Mutating a minibinder against a DUF3408 domain-containing protein

The target is a DUF3408 domain-containing protein, or possibly one domain of it, and the binder is a 93-residue minibinder.

Target sequence: MSRGQLVGENVKLKKRLDKLSGICDVEDTYRAMIEQGQAERKAEKLEKEVSCVSEIIKKELIRRKVRFEPCFSANQLTNLLIDSINQ

Starting binder: SSLKKNLKKLAKLLKKISKSDSGDAEDYAEKALKVPSDVISEAFESEEDVEDEAEEVLELSNKYQKKSKSSILNKILGFIGFIIFVIIKSINQ

This is the structural model for those sequences.
């Protein structure tokens, strides 16, 4: 479903809510909820890609015989890698 | 080669981000999000000279991150810039 189609569906829902209720800020609240949901999905995709990169960096650290802890963050793994490259 | 091609793809997507309104910019950023893992993997396995291409991507990501008001767009641009910085350090001795 495209972003334009999603916006169109939201407008339809707003019109139905106005018909059924005199609730003052329903449109603004509904739009905020939709925007938050979209941001959360994109953040999840970002976290997945960060994890993918972390595993690639771990593989390279192993190849370079650099020790690390499995719980290290992407930043910590990167710093170890940069230190290894500079030596 | 694949590494140079992927870096040029990132630069192209970043340029599209700069020309787009916020909604379209986030869509382009989401497409760009998948490329960094391929790029860093290829950089570890390649001896290809891509310093110019990598520096262009880093400059674009930093430039557009400063202009962006979208939280998720900033995080994606920061991720891209971070990965390209690693690659530049890897090829610069």
């Amino acid at each position: 479903m495209s972003r334009g189609q999603l916006v169109g569906e939201n407008v339809k829902l707003k019109k139905r809510l106005d018909k059924l209720s005199g609730i003052c800020d329903v449109e603004d609240t509904y739009r905020a909820m939709i925007e938050q949901g979209q941001a959360e999905r994109k953040a999840e995709k970002l976290e997945k890609e960060v994890s993918c990169v972390s595993e690639i960096i771990k593989k390279e650290l192993i190849r370079r015989k650099v020790r690390f802890e499995p719980c290290f963050s992407a930043n910590q793994l990167t710093n170890l890698l940069i230190d290894s490259i500079n030596q | 080669s694949s590494l140079k091609k992927n870096l040029k793809k990132l630069a192209k997507l970043l340029k599209k981000i700069s020309k787009s309104d916020s909604g379209d910019a986030e869509d382009y950023a989401e497409k760009a999000l998948k490329v960094p893992s391929d790029v860093i993997s290829e950089a570890f396995e390649s001896e290809e000279d891509v310093e110019d291409e990598a520096e262009e991507v880093l400059e674009l990501s930093n430039k557009y991150q400063k202009k962006s008001k979208s939280s998720i767009l900033n995080k994606i641009l920061g991720f891209i810039g971070f990965i390209i910085f690693v690659i530049i350090k890897s090829i610069n001795q």

The site is helical. On the target, it runs from the charged Lys42, Lys45 and Glu49 along a hydrophobic strip of Leu46, Val50, Val53, Ile56 and Ile57, and takes in a second stretch around Thr78 and Leu81. The starting binder meets it with helices 2 and 4. All structures and outcomes here are computed predictions, and none has been measured. Each mutant is made from and compared with the baseline, meaning the best design so far.

1. The mutation p.Lys89Gln is predicted to be helpful and enters the baseline. Binder Lys89, in helix 4, only grazes target Ile85, and the glutamine brushes both Ile85 and Asn86. Binder Gln93 also gains a hydrogen bond to the backbone of target Ile85, so removing the charge may help the binder's end settle against the target.

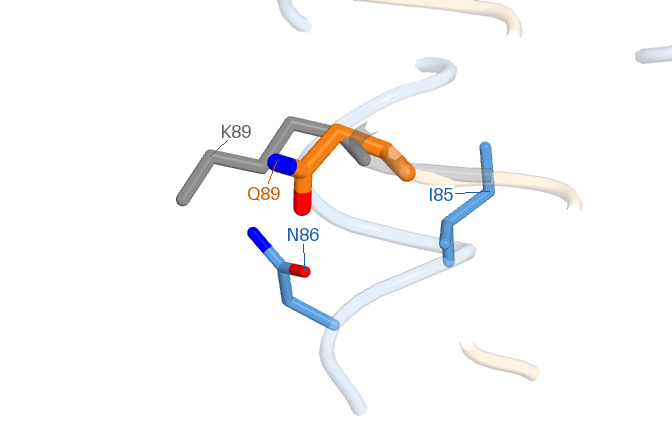
The p.Lys89Gln site near target Ile85 and Asn86, with the old side chain gray, the new one orange and target residues blue. Throughout, dashed lines are the polar contacts of just the one model drawn; the text goes by what most predictions agree on, which may be fewer bonds.

2. With p.Ile72Asp, the design ranks far worse, and isoleucine stays. Binder Ile72, in helix 4, rests against target Lys42 and Ala43, whereas the mutant cannot be placed with confidence. An acid near a lysine might look attractive, but this position probably needs nonpolar contact with the alanine and the lysine's carbon chain.

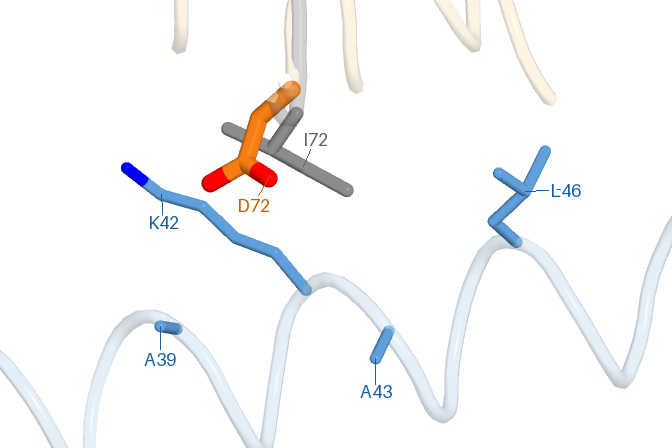
Binder p.Ile72Asp with target Ala39, Lys42, Ala43 and Leu46.

3. The p.Phe79Trp mutant is a poorer predicted binder and is dropped. Binder Phe79, in helix 4, lies across target Leu46, Glu49, Val50 and Val53. Tryptophan keeps the hydrophobic partners but loses Glu49, and binder Ile76 comes off target Leu46. The larger ring seems to disturb the packing around it.

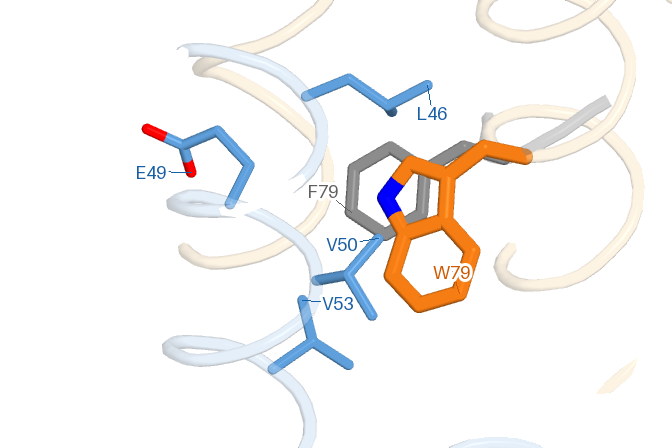
Binder p.Phe79Trp among target Leu46, Glu49, Val50 and Val53.

4. Predicted affinity decreases with p.Ser41Val, so the baseline stands. Binder Ser41, in helix 2, sits against target Ile56, and the valine mutant has no reliable placement. Valine should suit an isoleucine neighbor chemically, but its branch close to the backbone may fit this helical position poorly.

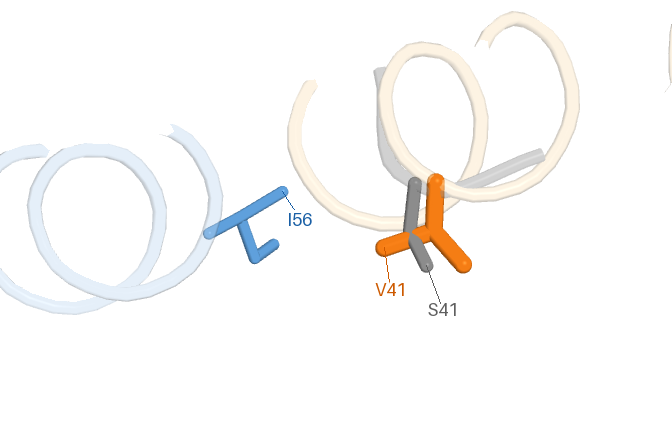
Binder p.Ser41Val beside target Ile56.

5. Combining p.Ile40Lys, p.Ser41Val, p.Ile76Leu and p.Phe79Tyr makes the design far less likely to bind, by the model, and none is kept. In the baseline, binder Ile40 covers target Val53, Ile56 and Ile57, while binder Ile76 and Phe79 share target Leu46. The mutant's binding geometry is uncertain. Burying a charge and a hydroxyl on this strip could be costly, on top of the already unfavorable valine, but their effects cannot be separated.

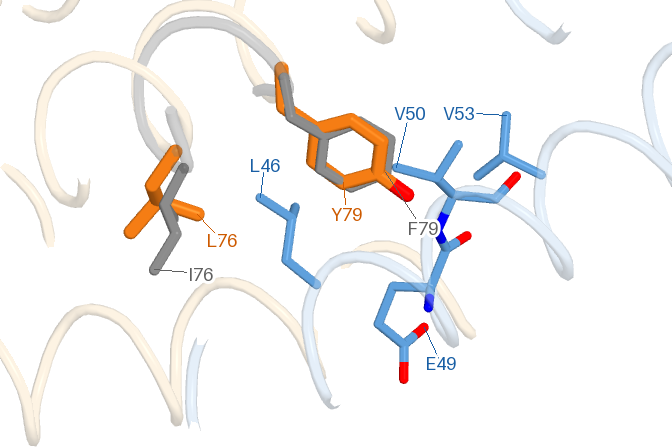
Binder p.Phe79Tyr and p.Ile76Leu, laid onto the earlier pose, with target Leu46, Glu49, Val50 and Val53.

6. The mutation p.Ile83Leu is predicted to be very harmful and is discarded. Binder Ile83, in helix 4, contacts target Val53, and no dependable complex emerges with leucine. The two side chains match in size and are similarly hydrophobic, which points to shape: leucine branches farther from the backbone.

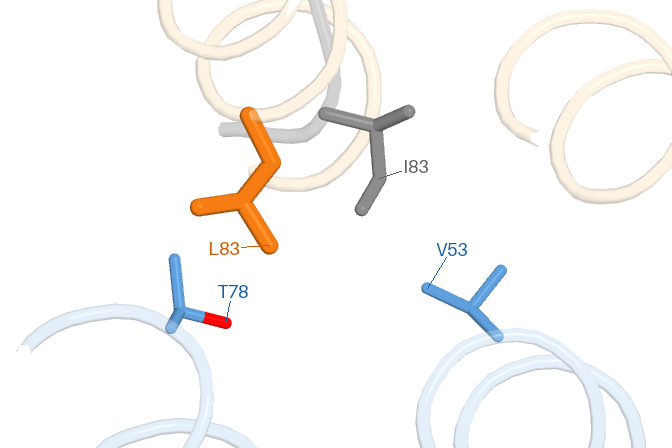
Binder p.Ile83Leu, laid onto the earlier pose, near target Val53 and Thr78.

7. The p.Glu26Asp mutant ranks about the same, and the baseline keeps glutamate. Both acids form a salt bridge from binder helix 2 to target Lys42, and aspartate also nestles against that lysine. The shorter chain apparently reaches well enough to preserve the charge pairing.

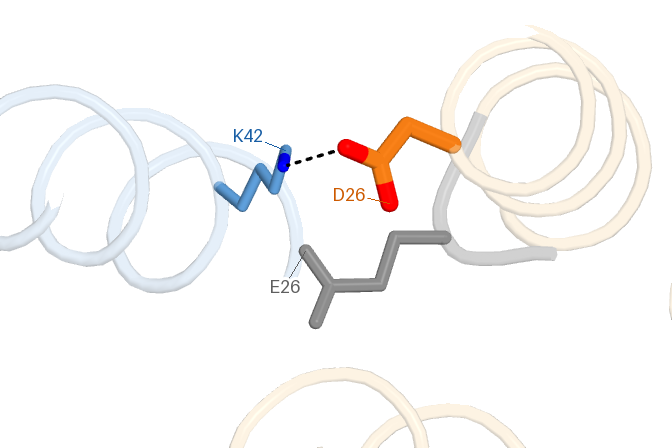
Binder p.Glu26Asp next to target Lys42.

8. Together, p.Glu26Asp, p.Asp27Leu, p.Glu30Asn and p.Ser41Arg decrease predicted affinity and are not carried forward. Binder Asp26 still pairs with target Lys42, and binder Arg41 still meets target Ile56. However, Leu27 gives up a salt bridge to target Lys42, and Asn30 loses those to target Arg41 and Lys45, only skimming the latter. Weaker charge pairing is a plausible cause, though no mutation is isolated as responsible.

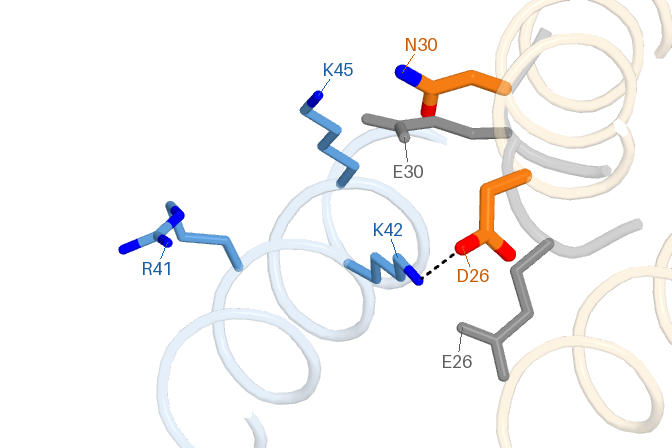
Binder p.Glu30Asn and p.Glu26Asp with target Arg41, Lys42 and Lys45.

9. The p.Phe82Leu mutant is a better predicted binder and becomes the baseline. Either side chain reaches from binder helix 4 to target Thr78. With leucine, binder Val86 gains contact with target Ile82, although binder Glu30 loses its salt bridge to target Arg41. Removing the bulky ring may let helix 4 sit more snugly.

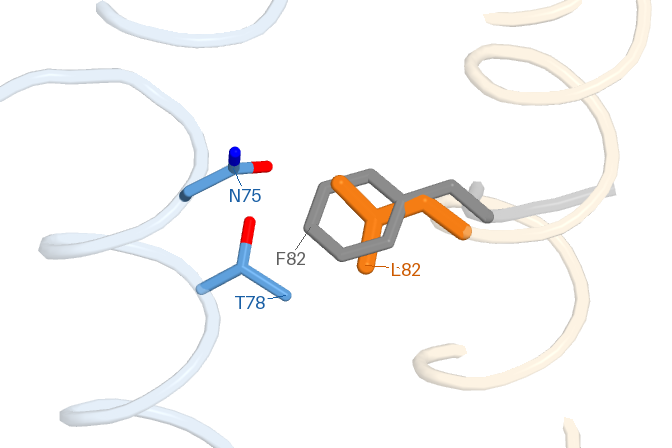
Binder p.Phe82Leu beside target Asn75 and Thr78.

10. At the same position, p.Leu82His is predicted to be harmless, with no real gain, so leucine remains. Histidine trades the packing against target Thr78 for a glancing contact with target Asn75. These polar neighbors may explain why the position tolerates a polar side chain as well as a nonpolar one.

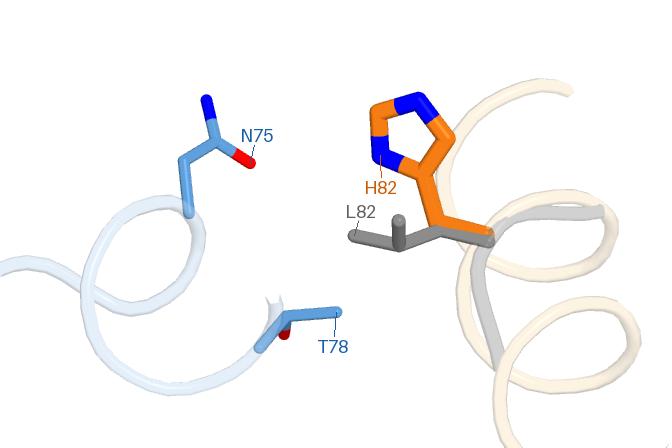
Binder p.Leu82His with target Asn75 and Thr78.

11. Predicted affinity increases with p.Ser90Leu, which joins the baseline. Binder Ser90, late in helix 4, hardly reaches target Ile85, while leucine packs against it. Elsewhere, binder Glu30 gains packing against target Lys45, and binder Ile40 loses target Ile57. Covering the hydrophobic Ile85 with a longer nonpolar side chain is the likely benefit.

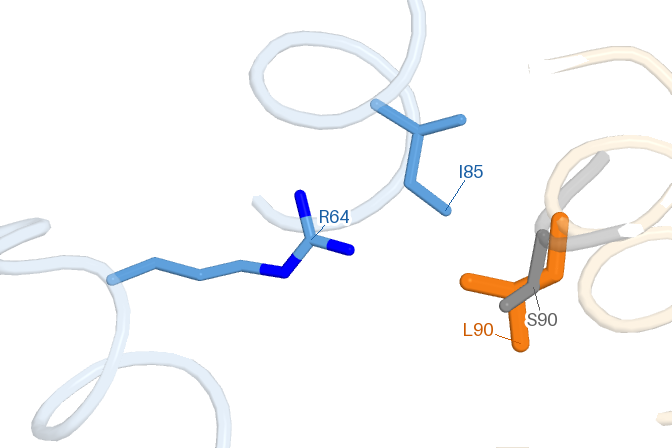
Binder p.Ser90Leu near target Arg64 and Ile85.

12. With p.Phe44Leu, predicted affinity is essentially unchanged, and phenylalanine is retained. Binder Phe44, in helix 2, spans target Ile56, Glu60 and Leu81. Leucine keeps only Glu60, and binder Glu30 stops packing against target Lys45. The contacts do not explain why these losses cost so little.

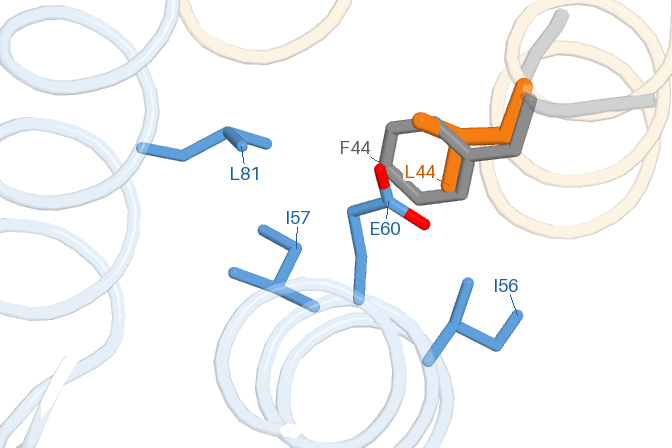
Binder p.Phe44Leu among target Ile56, Ile57, Glu60 and Leu81.

13. The mutant carrying p.Pro36Leu, p.Lys75His, p.Ile83Val and p.Ile87Val ranks better, and all four pass into the baseline. Binder Leu36 presses on target Val53, which proline only grazed, and binder His75 exchanges lysine's packing against target Leu46 for a hydrogen bond to target Glu47. Binder Val83 stays on target Val53, and position 87 has no steady contact before or after. Leucine may improve both helix 2 and its packing, but the credit belongs to the set. The charged end also rearranges: the backbone of binder Gly23 hydrogen-bonds to target Lys42, and binder Glu26 leaves its salt bridge with that lysine to lie against target Leu46. Target Lys45 loses its salt bridge with binder Glu30 and its contact with binder Leu33, and Glu30 ends up near the like-charged target Glu49.

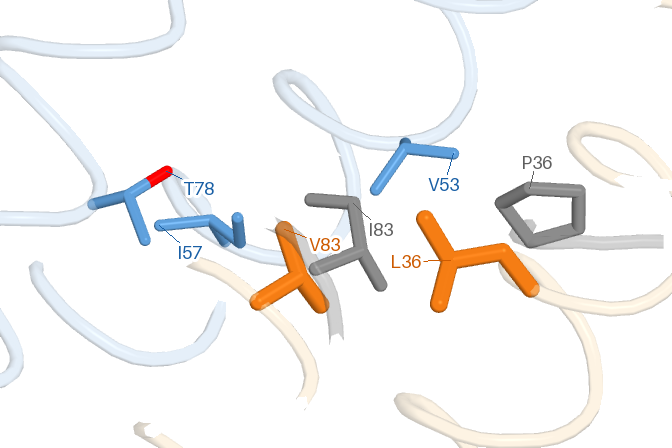
Binder p.Ile83Val and p.Pro36Leu with target Val53, Ile57 and Thr78.

14. The combination of p.Glu30Asp, p.Leu82Thr, p.Phe85Tyr and p.Leu90Val is predicted to be harmful and is set aside. Binder Leu82 by now contacts target Asn75, Thr78, Asn79 and Ile82, of which threonine keeps only Thr78. Binder Val90 scarcely reaches target Ile85, and binder Ile76 loses target Leu46, while Tyr85 holds phenylalanine's contact with target Ile82. There are gains, including a salt bridge from binder Asp30 to target Lys45 and a hydrogen bond from binder Gln93 to target Arg64, but thinner packing along helix 4 seems to outweigh them.

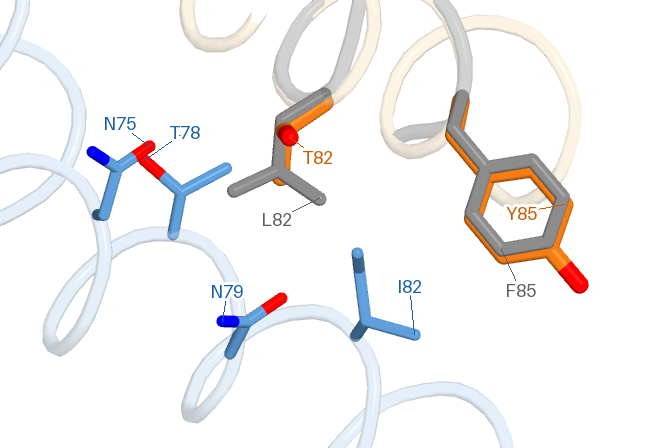
Binder p.Leu82Thr and p.Phe85Tyr with target Asn75, Thr78, Asn79 and Ile82.

15. Introducing p.Lys34Phe, p.Ser41Val, p.Phe44Tyr and p.Leu82Thr gives a far poorer predicted binder, leaving the baseline as it is. Beforehand, binder Lys34 leans on target Glu49, and binder Phe44 on target Ile56, Glu60 and Leu81. The mutant yields no trustworthy arrangement to compare. It removes a positive charge beside an acid and repeats the valine that was unfavorable alone, so several causes are possible.

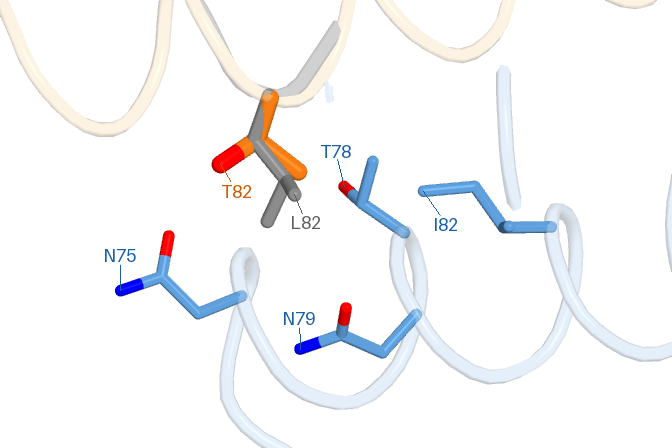
Binder p.Leu82Thr, laid onto the earlier pose, with target Asn75, Thr78, Asn79 and Ile82.

16. On its own, p.Phe44Tyr ranks far worse and is rejected. Adding just a hydroxyl to the ring that touches target Ile56, Glu60 and Leu81 leaves the model unsure where the binder sits. Since leucine was tolerated in an earlier baseline, the spot probably accepts a smaller nonpolar group but not extra length or polarity. This mutation could be enough to account for the previous outcome.

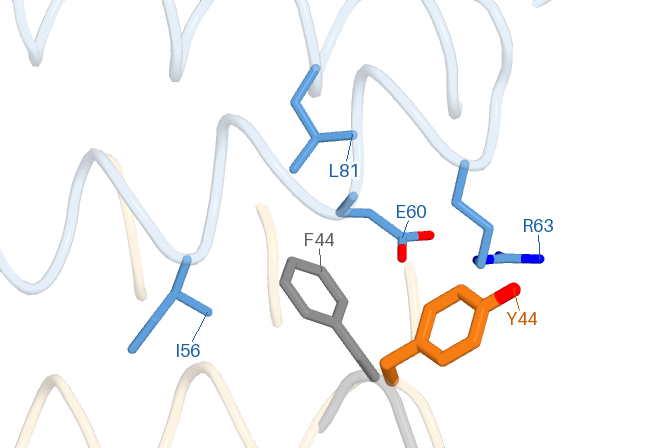
Binder p.Phe44Tyr, laid onto the earlier pose, with target Ile56, Glu60, Arg63 and Leu81.

17. With p.Glu26Leu, p.Glu30Gln, p.Leu33Trp and p.Phe85Tyr, predicted affinity decreases sharply, and the baseline is kept. Binder Leu33 had fitted against target Leu46, Glu49 and Val50, while binder Glu26, Glu30 and Phe85 met target Leu46, Lys45 and Ile82, respectively. The mutant cannot be positioned reliably. Tryptophan may crowd the strip, and losing acids near the target's lysines may add to the cost, but neither is tested alone.

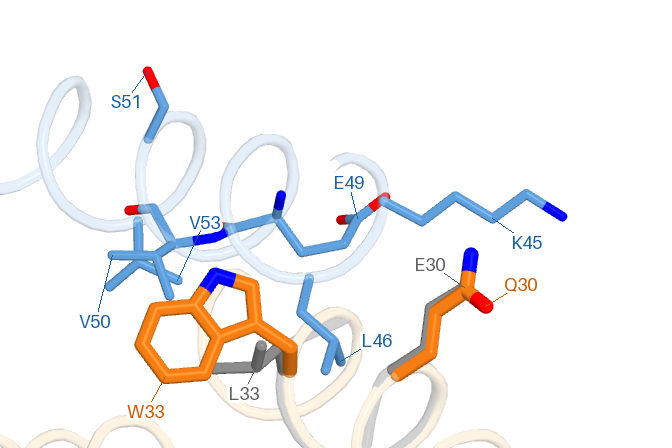
Binder p.Leu33Trp and p.Glu30Gln, laid onto the earlier pose, with target Lys45, Leu46, Glu49, Val50, Ser51 and Val53.

The best design overall is mutant 13, which carries p.Pro36Leu, p.Lys75His, p.Phe82Leu, p.Ile83Val, p.Ile87Val, p.Lys89Gln and p.Ser90Leu. It ranks far better than the start, and its interface is predicted with confidence.

Final binder: SSLKKNLKKLAKLLKKISKSDSGDAEDYAEKALKVLSDVISEAFESEEDVEDEAEEVLELSNKYQKKSKSSILNHILGFIGLVIFVVIQLINQ

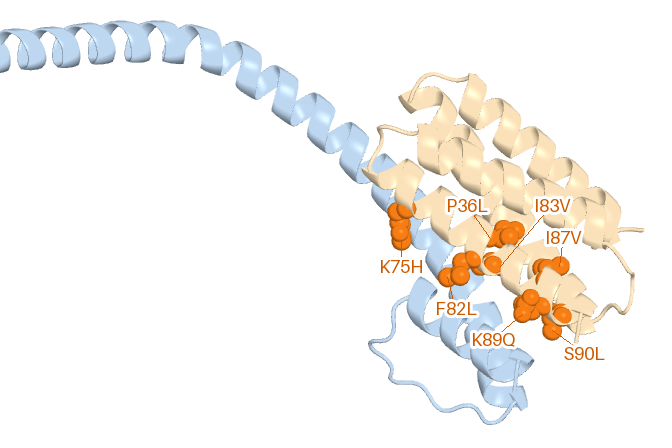
The final complex, with the target pale blue, the binder pale orange and side chains that differ from the start as orange spheres.

For this target, the predictions favor closely fitted nonpolar side chains on two helices. Binder Leu33, Leu36, Ile40 and Phe44 in helix 2, with Ile76, Phe79 and Val83 in helix 4, cover the target strip from Leu46 to Ile56. Binder Leu82, Phe85, Val86 and Leu90 extend the interface across the target's Thr78, Leu81, Ile82 and Ile85. On the binder, position 44 takes phenylalanine or leucine, 79 prefers phenylalanine to tryptophan, and 83 appears to suit isoleucine or valine. Position 82 favors leucine or histidine, and 90 favors leucine.

At the edges, the model prefers glutamine to lysine at binder position 89 and accommodates His75 as a hydrogen-bond partner for target Glu47. Binder acids near target Lys42 and Lys45 look worth keeping, though that evidence comes from combined mutations, and the best design gives up salt bridges there.

The binder changes that the predictions most clearly disfavor are aspartate at 72, tyrosine at 44 and leucine at 83, followed by valine at 41 and tryptophan at 79. Several look conservative on paper, so side-chain shape deserves as much attention here as hydrophobicity.